User: The target is a Cupin 2 conserved barrel domain-containing protein from Streptomyces mangrovisoli, and the binder is a nanobody.

Target: MPKVSKLTASRVQQFGPVTDRREDMDGYTVEFVSFAADADLDGPLQALPGGQCPCPHWGYVFAGHVRFVFDDHEEVYETGDAFYTPPGHRPYVDAGTELLQFSPTEQLAELEQAIAKWMSQQQDG

Starting design: QVQLVETGGGLVQAGGSLRLSCAASGSTDSIYAMGWFRQAPGKEREFVATIYLVDDITYYADSVKGRFTISRDNGKNMVYLQMHSLKPEDTAIYYCAARVFFLFFYREEYNYWGQGTQVTVSS

Structure prediction before any mutation:
């Protein structure tokens, strides 16, 4: 696939206030993400040492605000920013945000699998 | 964006067996667990069994341990509930349910539900 747009992404997932449209391209997963409500990863990141995301992201904010919190500082990206988010962050996304991000497919899959495996070891109910 | 369809319900005599199937379609990539719940007339919906798709770890309600087995195909699309040694108190509508995970949409509750299939166990 030489390119992808929101309407052409092969995998579309909408879960409540968040819509993710993604495509795997040459070792990177490209995601267009729309947030109708505030969002974070504090719950899922409990699965990881230090509660931090180890997956790097390259992205662009079409609209809104996203805050990445590191051990000793934070970075805020807003409408019109292109960004690189290194490993070791916790994201906080404001309602109304529309963004694009590229993540290494293998690292993103490992992150999602580690979180899923951790959740399977928690007792239901 | 996930649809669940149950099949396999019916009428069976006490001591008998049934196998329920649940087919998932739509945006199934984010499903990390599938399970079965049941609701008898006049009672609250109760947990029966769950299977986690990443590692096939299973959990069962105490009332069905040793009698029911949850399993799946090699993909994420089909989940089964094999029921043995059925009792009249197993009579209920059985619902398939799915938990979905997406990095910015983590929830601990079952997000999607099927329409249910009736299981009736006669004495």
């Amino acid at each position: 696939m030489p390119k992808v747009s929101k309407l052409t992404a092969s995998r579309v997932q909408q879960f409540g206030p968040v819509t993710d449209r993604r495509e795997d391209m040459d070792g990177y997963t490209v995601e267009f993400v729309s947030f109708a409500a505030d969002a974070d990863l504090d719950g899922p990141l409990q699965a990881l040492p230090g509660g931090q995301c180890p997956c790097p992201h390259w992205g662009y904010v079409f609209a809104g605000h996203v805050r990445f919190v590191f051990d000793d500082h934070e970075e805020v990206y807003e409408t019109g920013d292109a960004f690189y988010t290194p490993p070791g962050h916790r994201p906080y996304v404001d309602a109304g945000t529309e963004l694009l991000q590229f993540s290494p497919t293998e690292q993103l899959a490992e992150l999602e699998q580690a979180i899923a495996k951790w959740m399977s070891q928690q007792q239901d109910g | 964006q996930v649809q669940l369809v149950e099949t396999g319900g019916g009428l069976v005599q006490a001591g008998g067996s049934l196998r329920l199937s649940c087919a998932a379609s739509g945006s199934t990539d984010s499903i990390y667990a599938m399970g079965w719940f049941r609701q008898a007339p006049g009672k609250e919906r109760e947990f029966v069994a769950t299977i986690y798709l990443v590692d096939d770890i299973t959990y069962y309600a105490d009332s069905v341990k040793g009698r029911f087995t949850i399993s799946r195909d090699n993909g994420k699309n089909m989940v089964y509930l094999q029921m043995h040694s059925l009792k009249p108190e197993d009579t209920a509508i059985y619902y398939c349910a799915a938990r979905v995970f997406f990095l910015f949409f983590y929830r601990e509750e079952y997000n999607y539900w099927g329409q249910g299939t009736q299981v009736t166990v006669s004495s």

How does this design sit on the target?

Reply: All structures and changes in binding here come from computation, not experiment. Numbering runs sequentially along each chain, without an antibody scheme.

The binder's hydrophobic CDR3 lies across target strands, loops and helices. Its F104 nestles among target F35, A39, L41, P91 and V93, while binder V100, F102, F105 and Y112 gather around target F15. Binder F101, L103 and Y106 meet the target's C-terminal helix, as does CDR2. CDR1 hydrogen-bonds to target V12 and Q13.

Each design is compared with the parent, the best design so far.

User: What does F105L in CDR3 do?

Reply: Predicted affinity falls sharply. The parent's phenylalanine rests on target F15, G16 and P17, whereas the leucine design cannot be placed reliably. A flat ring probably covers this glycine-proline loop better than a branched side chain. The parent stays.

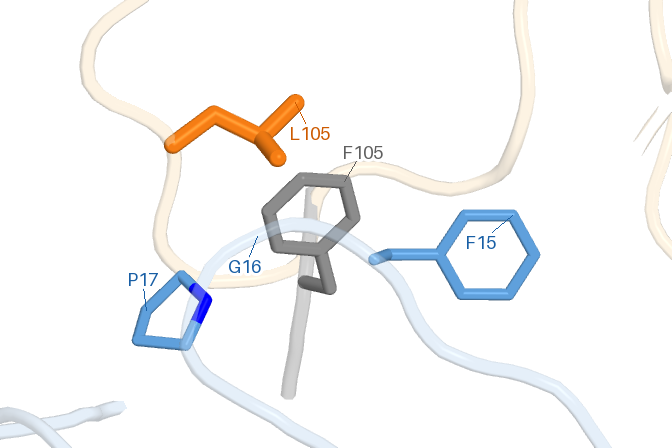
F105L is overlaid on the parent's pose, with the old side chain gray, the new one orange and target F15, G16 and P17 blue. The close-ups each come from a single predicted structure, whose polar contacts are dashed; the text follows the consensus of the predictions, so the two can differ.

User: And D29V+S30N in CDR1?

Reply: Predicted affinity is lower, so neither edit is kept. Binder D29 only grazes target R11 and Q13, while binder S30 hydrogen-bonds to Q13 and touches target F15. Removing a negative charge near arginine or lengthening the hydrogen-bonding side chain could hurt, but the new pose is too uncertain to tell.

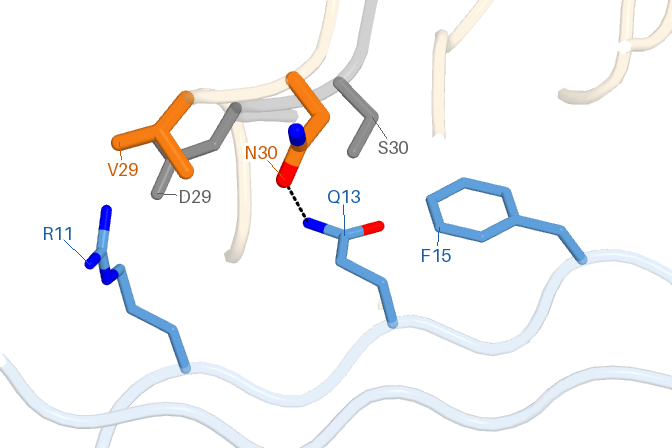
D29V+S30N is shown beside target R11, Q13 and F15.

User: What about S27D+I57F, in CDR1 and CDR2?

Reply: The pair is predicted to be deleterious and is dropped. Binder S27 hydrogen-bonds to the backbone of target V12, and binder I57 just brushes target S120 and Q121. Aspartate cannot donate a hydrogen bond as serine can, and phenylalanine adds bulk. Without a dependable pose, either might be responsible.

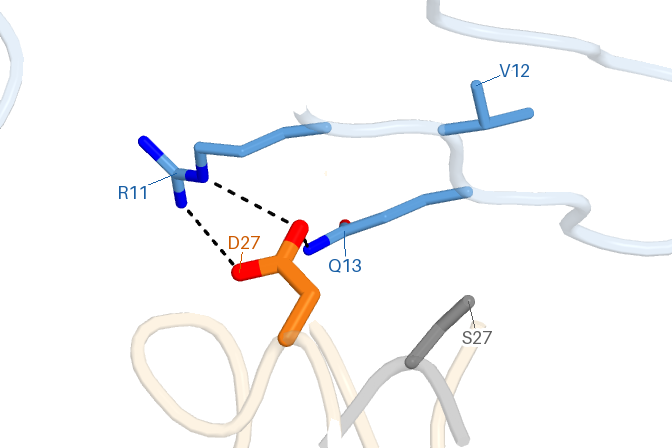
S27D is shown with target R11, V12 and Q13.

User: How does Y32W+F105D fare?

Reply: Predicted affinity is far lower, and the parent stands. Y32 in CDR1 leans on target M119, and binder F105 covers target F15 through P17. The new contacts are uncertain. Placing a charge on that nonpolar patch is plausibly costly, though the larger tryptophan may contribute.

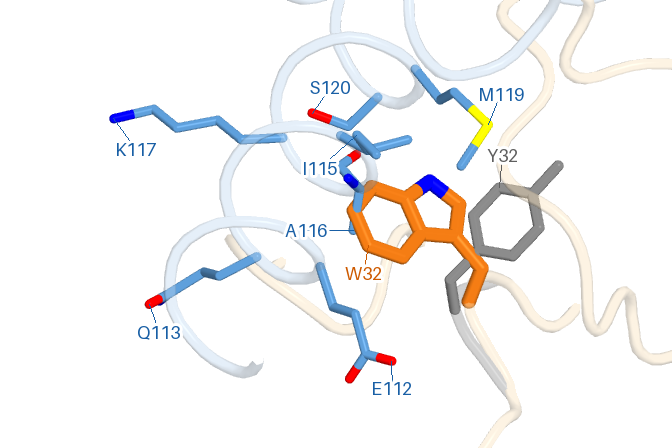
Y32W is overlaid on the parent's pose near target A116, M119 and S120.

User: What happens with L103I+Y106R in CDR3?

Reply: Predicted affinity falls steeply, so both are discarded. Binder L103 contacts target L41, L111 and E112, and binder Y106 lies against target P44 and M119. No trustworthy pose emerges afterward. Isoleucine branches closer to the backbone and arginine brings charge to a greasy surface, so either could disturb the fit.

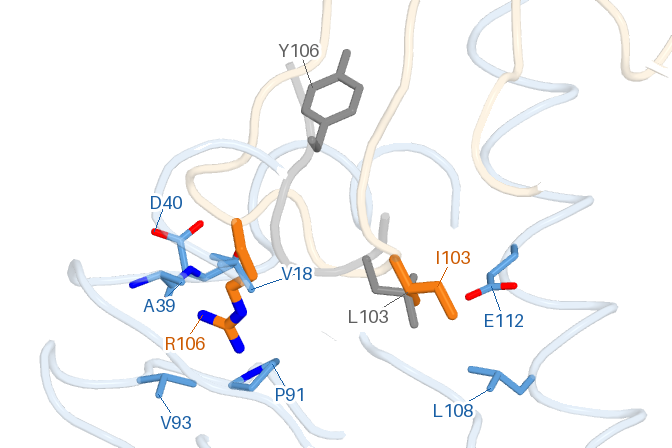
L103I+Y106R is overlaid on the parent's pose, with target residues including V18, D40, P91 and E112.

User: And V54I in CDR2?

Reply: It is predicted to be neutral, and valine stays. Both side chains touch Q113, A116 and K117 on the target helix. Elsewhere, binder S27 picks up target F15 and binder F104 picks up target V18, to no evident advantage. The site seems to tolerate an extra carbon without rewarding it.

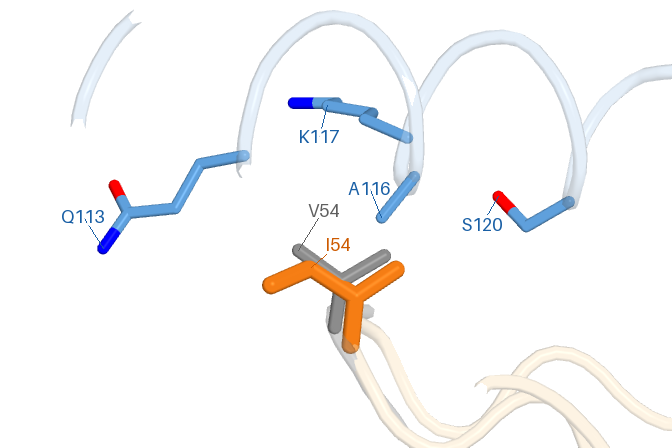
V54I is shown against target Q113, A116, K117 and S120.

User: What does F101L+F104W in CDR3 give?

Reply: Predicted affinity rises greatly, and this becomes the parent. Binder W104 keeps the phenylalanine's partners and adds target V18 and D40, suggesting that its larger ring fills the mostly hydrophobic pocket better. Binder L101 holds target E112 and M119 but gives up P44 and I115, which binder L103 now reaches. Binder Y52 loses target M119. This comparison alone cannot divide the credit between the edits.

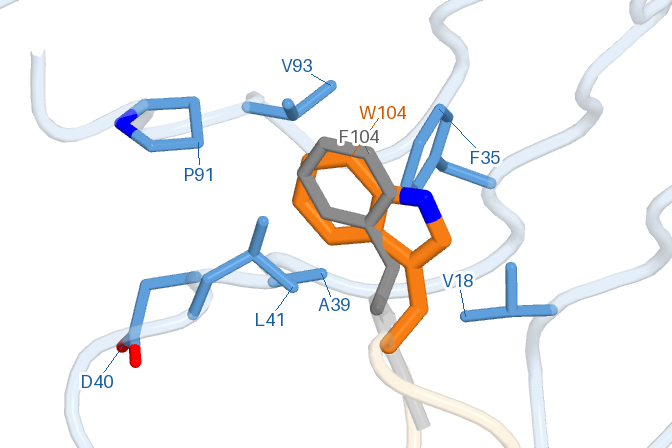
F104W is shown among target V18, F35, A39, D40, L41, P91 and V93.

User: What about Y112F in CDR3?

Reply: Predicted affinity is essentially unchanged, so tyrosine remains. Either ring lies against target F15, and binder Y52 regains target M119. The hydroxyl appears to add little in this parent.

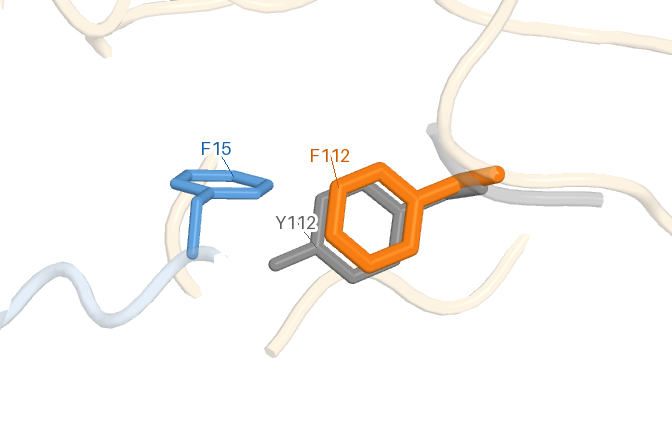
Y112F is shown next to target F15.

User: And S30E+L101V?

Reply: Predicted affinity falls, and the pair is set aside. Binder position 30 trades its hydrogen bond to target Q13 for a salt bridge with target R11. The shorter binder V101 keeps target E112 but loses M119, and binder L103 loses target P44 and I115. Poorer helix packing may outweigh the new charge pair, though neither edit is tested alone.

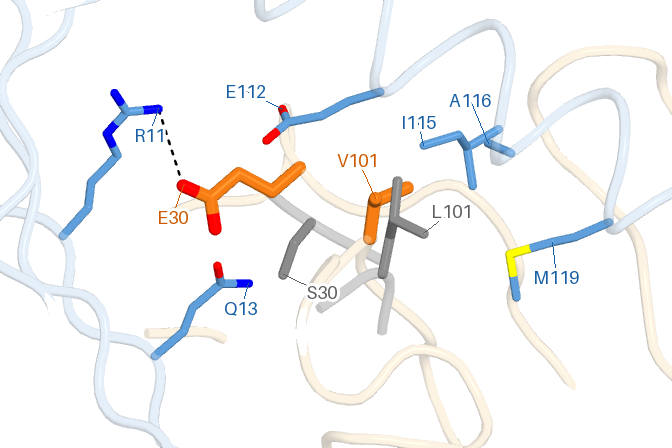
S30E+L101V is shown with target R11, Q13, E112 and M119.

User: How does Y32F+L103R do?

Reply: It is predicted to be strongly deleterious, leaving the parent in place. There, binder Y32 touches target A116 and M119, and binder L103 touches target P44 and I115. The edited design has no reliable placement. Arginine among nonpolar residues seems a likelier cause than the missing hydroxyl, but that is an inference.

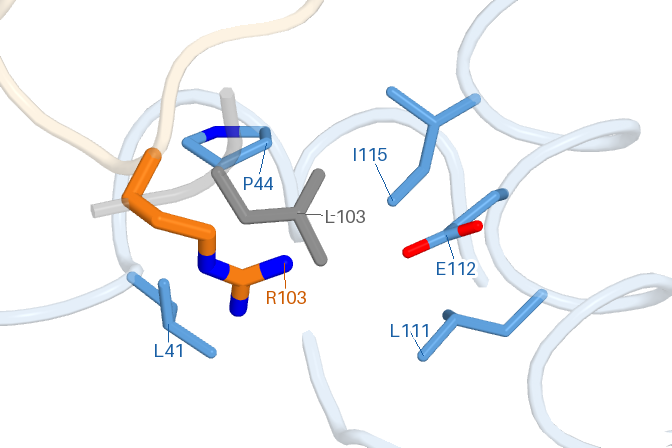
L103R is overlaid on the parent's pose near target L41, P44 and I115.

User: What does the reversal W104F do by itself?

Reply: Predicted affinity is lower, so tryptophan stays, now with evidence of its own contribution. Phenylalanine reaches the same target residues, so the partners alone do not explain the difference. Tryptophan may fill the space more completely or support its neighbour, since binder L103 loses target I115. New contacts from binder Y52 to target M119 and from binder Y59 to the target Q122 backbone do not compensate.

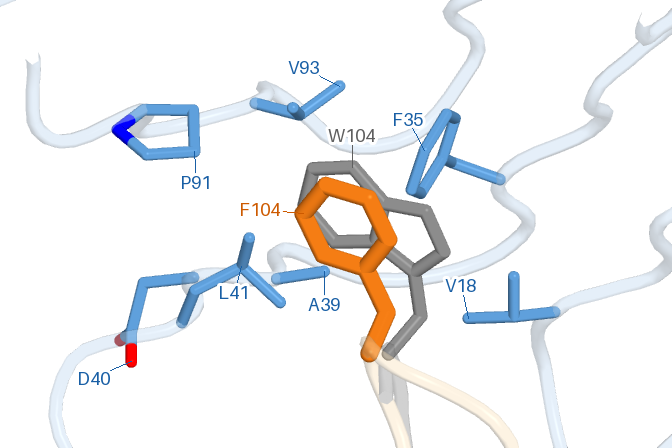
W104F is shown among target V18, F35, L41, P91 and V93.

User: And F102L+W104V?

Reply: Predicted affinity falls a long way, and neither is retained. Binder L102 keeps target F15, V18 and D20 but loses Q13. Binder V104 reaches only target V33 and F35, probably leaving much of the pocket empty. CDR1's hydrogen bonds also shift, and binder L103 loses target P44 and I115. This fits a need for bulk at 104, although F102L may share the cost.

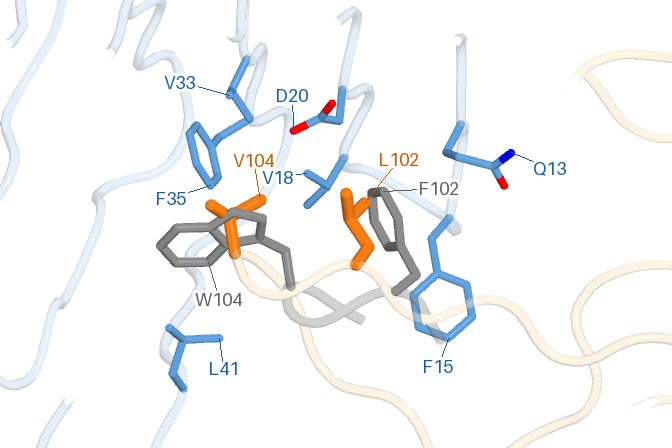
F102L+W104V is shown with target Q13, F15, V18, V33 and F35.

User: What about L101F+F105R?

Reply: Predicted affinity is much lower, so the parent holds. Binder L101 meets target E112 and M119, and binder F105 meets target F15 through P17, but their replacements cannot be located with confidence. The starting design accommodates F101, which points suspicion at the arginine replacing a ring, without isolating it.

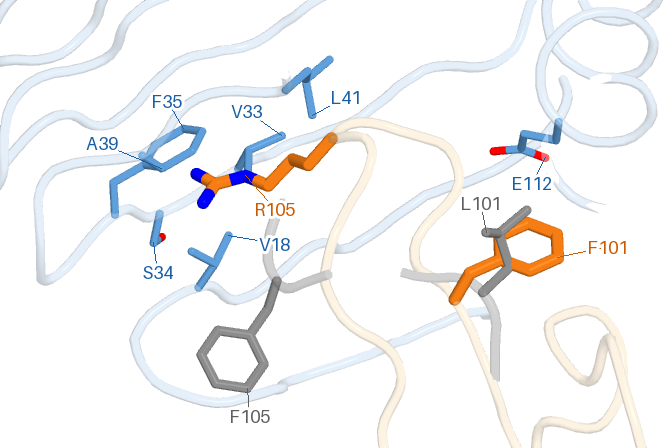
L101F+F105R is overlaid on the parent's pose, with target residues including V18, F35, L41 and E112.

User: How about V54L+L101H?

Reply: Together they are predicted to be highly deleterious and are dropped. Both positions face the target helix, binder V54 at A116 and K117, and binder L101 at E112 and M119. Polar histidine may suit that surface poorly, or leucine may crowd position 54. The pose is too doubtful to decide.

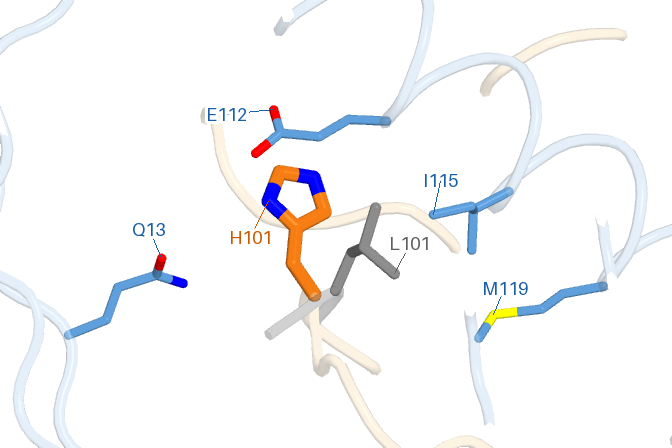
L101H is overlaid on the parent's pose with target Q13, E112, I115 and M119.

User: What happens with Y32M+F105Y?

Reply: Predicted affinity is higher, and both edits carry forward. Binder M32 still touches target A116 and M119, and binder Y105 still covers target F15, G16 and P17, so the contacts do not explain the gain. Flexible methionine may adapt better to the helix, and tyrosine preserves the ring while adding a hydroxyl, but neither can be credited alone.

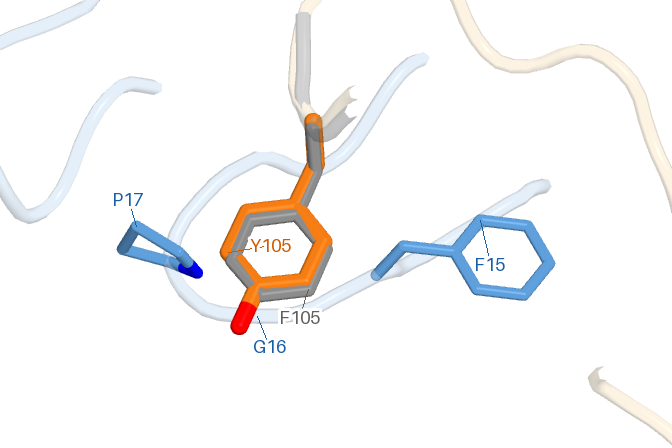
F105Y is shown against target F15, G16 and P17.

User: And Y106L?

Reply: The edit is predicted to be beneficial and is kept. Tyrosine touches target P44 and M119, while leucine touches only M119. Losing a contact does not explain an improvement, though a smaller nonpolar side chain may sit more easily here.

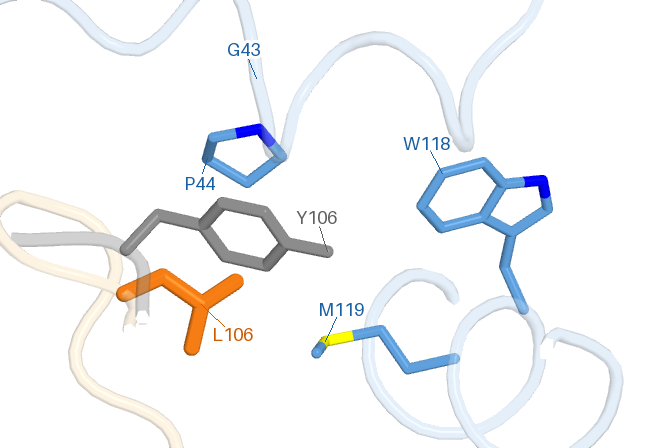
Y106L is shown with target G43, P44, W118 and M119.

User: Which design is best overall?

Reply: It carries Y32M+F101L+F104W+F105Y+Y106L, with a confidently modelled interface and far higher predicted affinity than the start.

Final design: QVQLVETGGGLVQAGGSLRLSCAASGSTDSIMAMGWFRQAPGKEREFVATIYLVDDITYYADSVKGRFTISRDNGKNMVYLQMHSLKPEDTAIYYCAARVLFLWYLREEYNYWGQGTQVTVSS

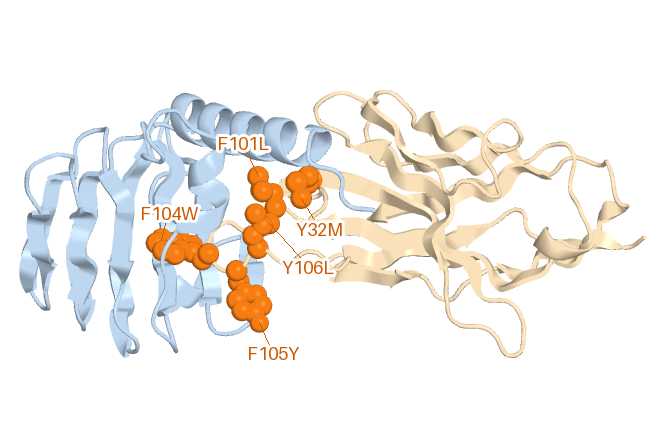
The final complex shows the target in pale blue and the binder in pale orange, with side chains that differ from the start as orange spheres.

User: What does this target want from a binder?

Reply: The predictions favor a hydrophobic CDR3 with each side chain sized to its site. Binder position 104 does best with tryptophan in the pocket around target F35 and P91. Position 105 appears to need an aromatic ring over target F15 through P17, with binder F102 and Y112 also flanking F15.

Toward the target helix, the favored combination has leucines at binder 101, 103 and 106 and methionine at 32, though only the leucine at 106 is tested alone. Binder S30 keeps its hydrogen bond to target Q13, position 54 accepts valine or isoleucine, and 112 accepts tyrosine or phenylalanine.

The predictions argue against shrinking 104 or removing the ring at 105. Less directly, because the evidence comes from paired edits, they also disfavor charged or strongly polar side chains at 101, 103, 105 and 106.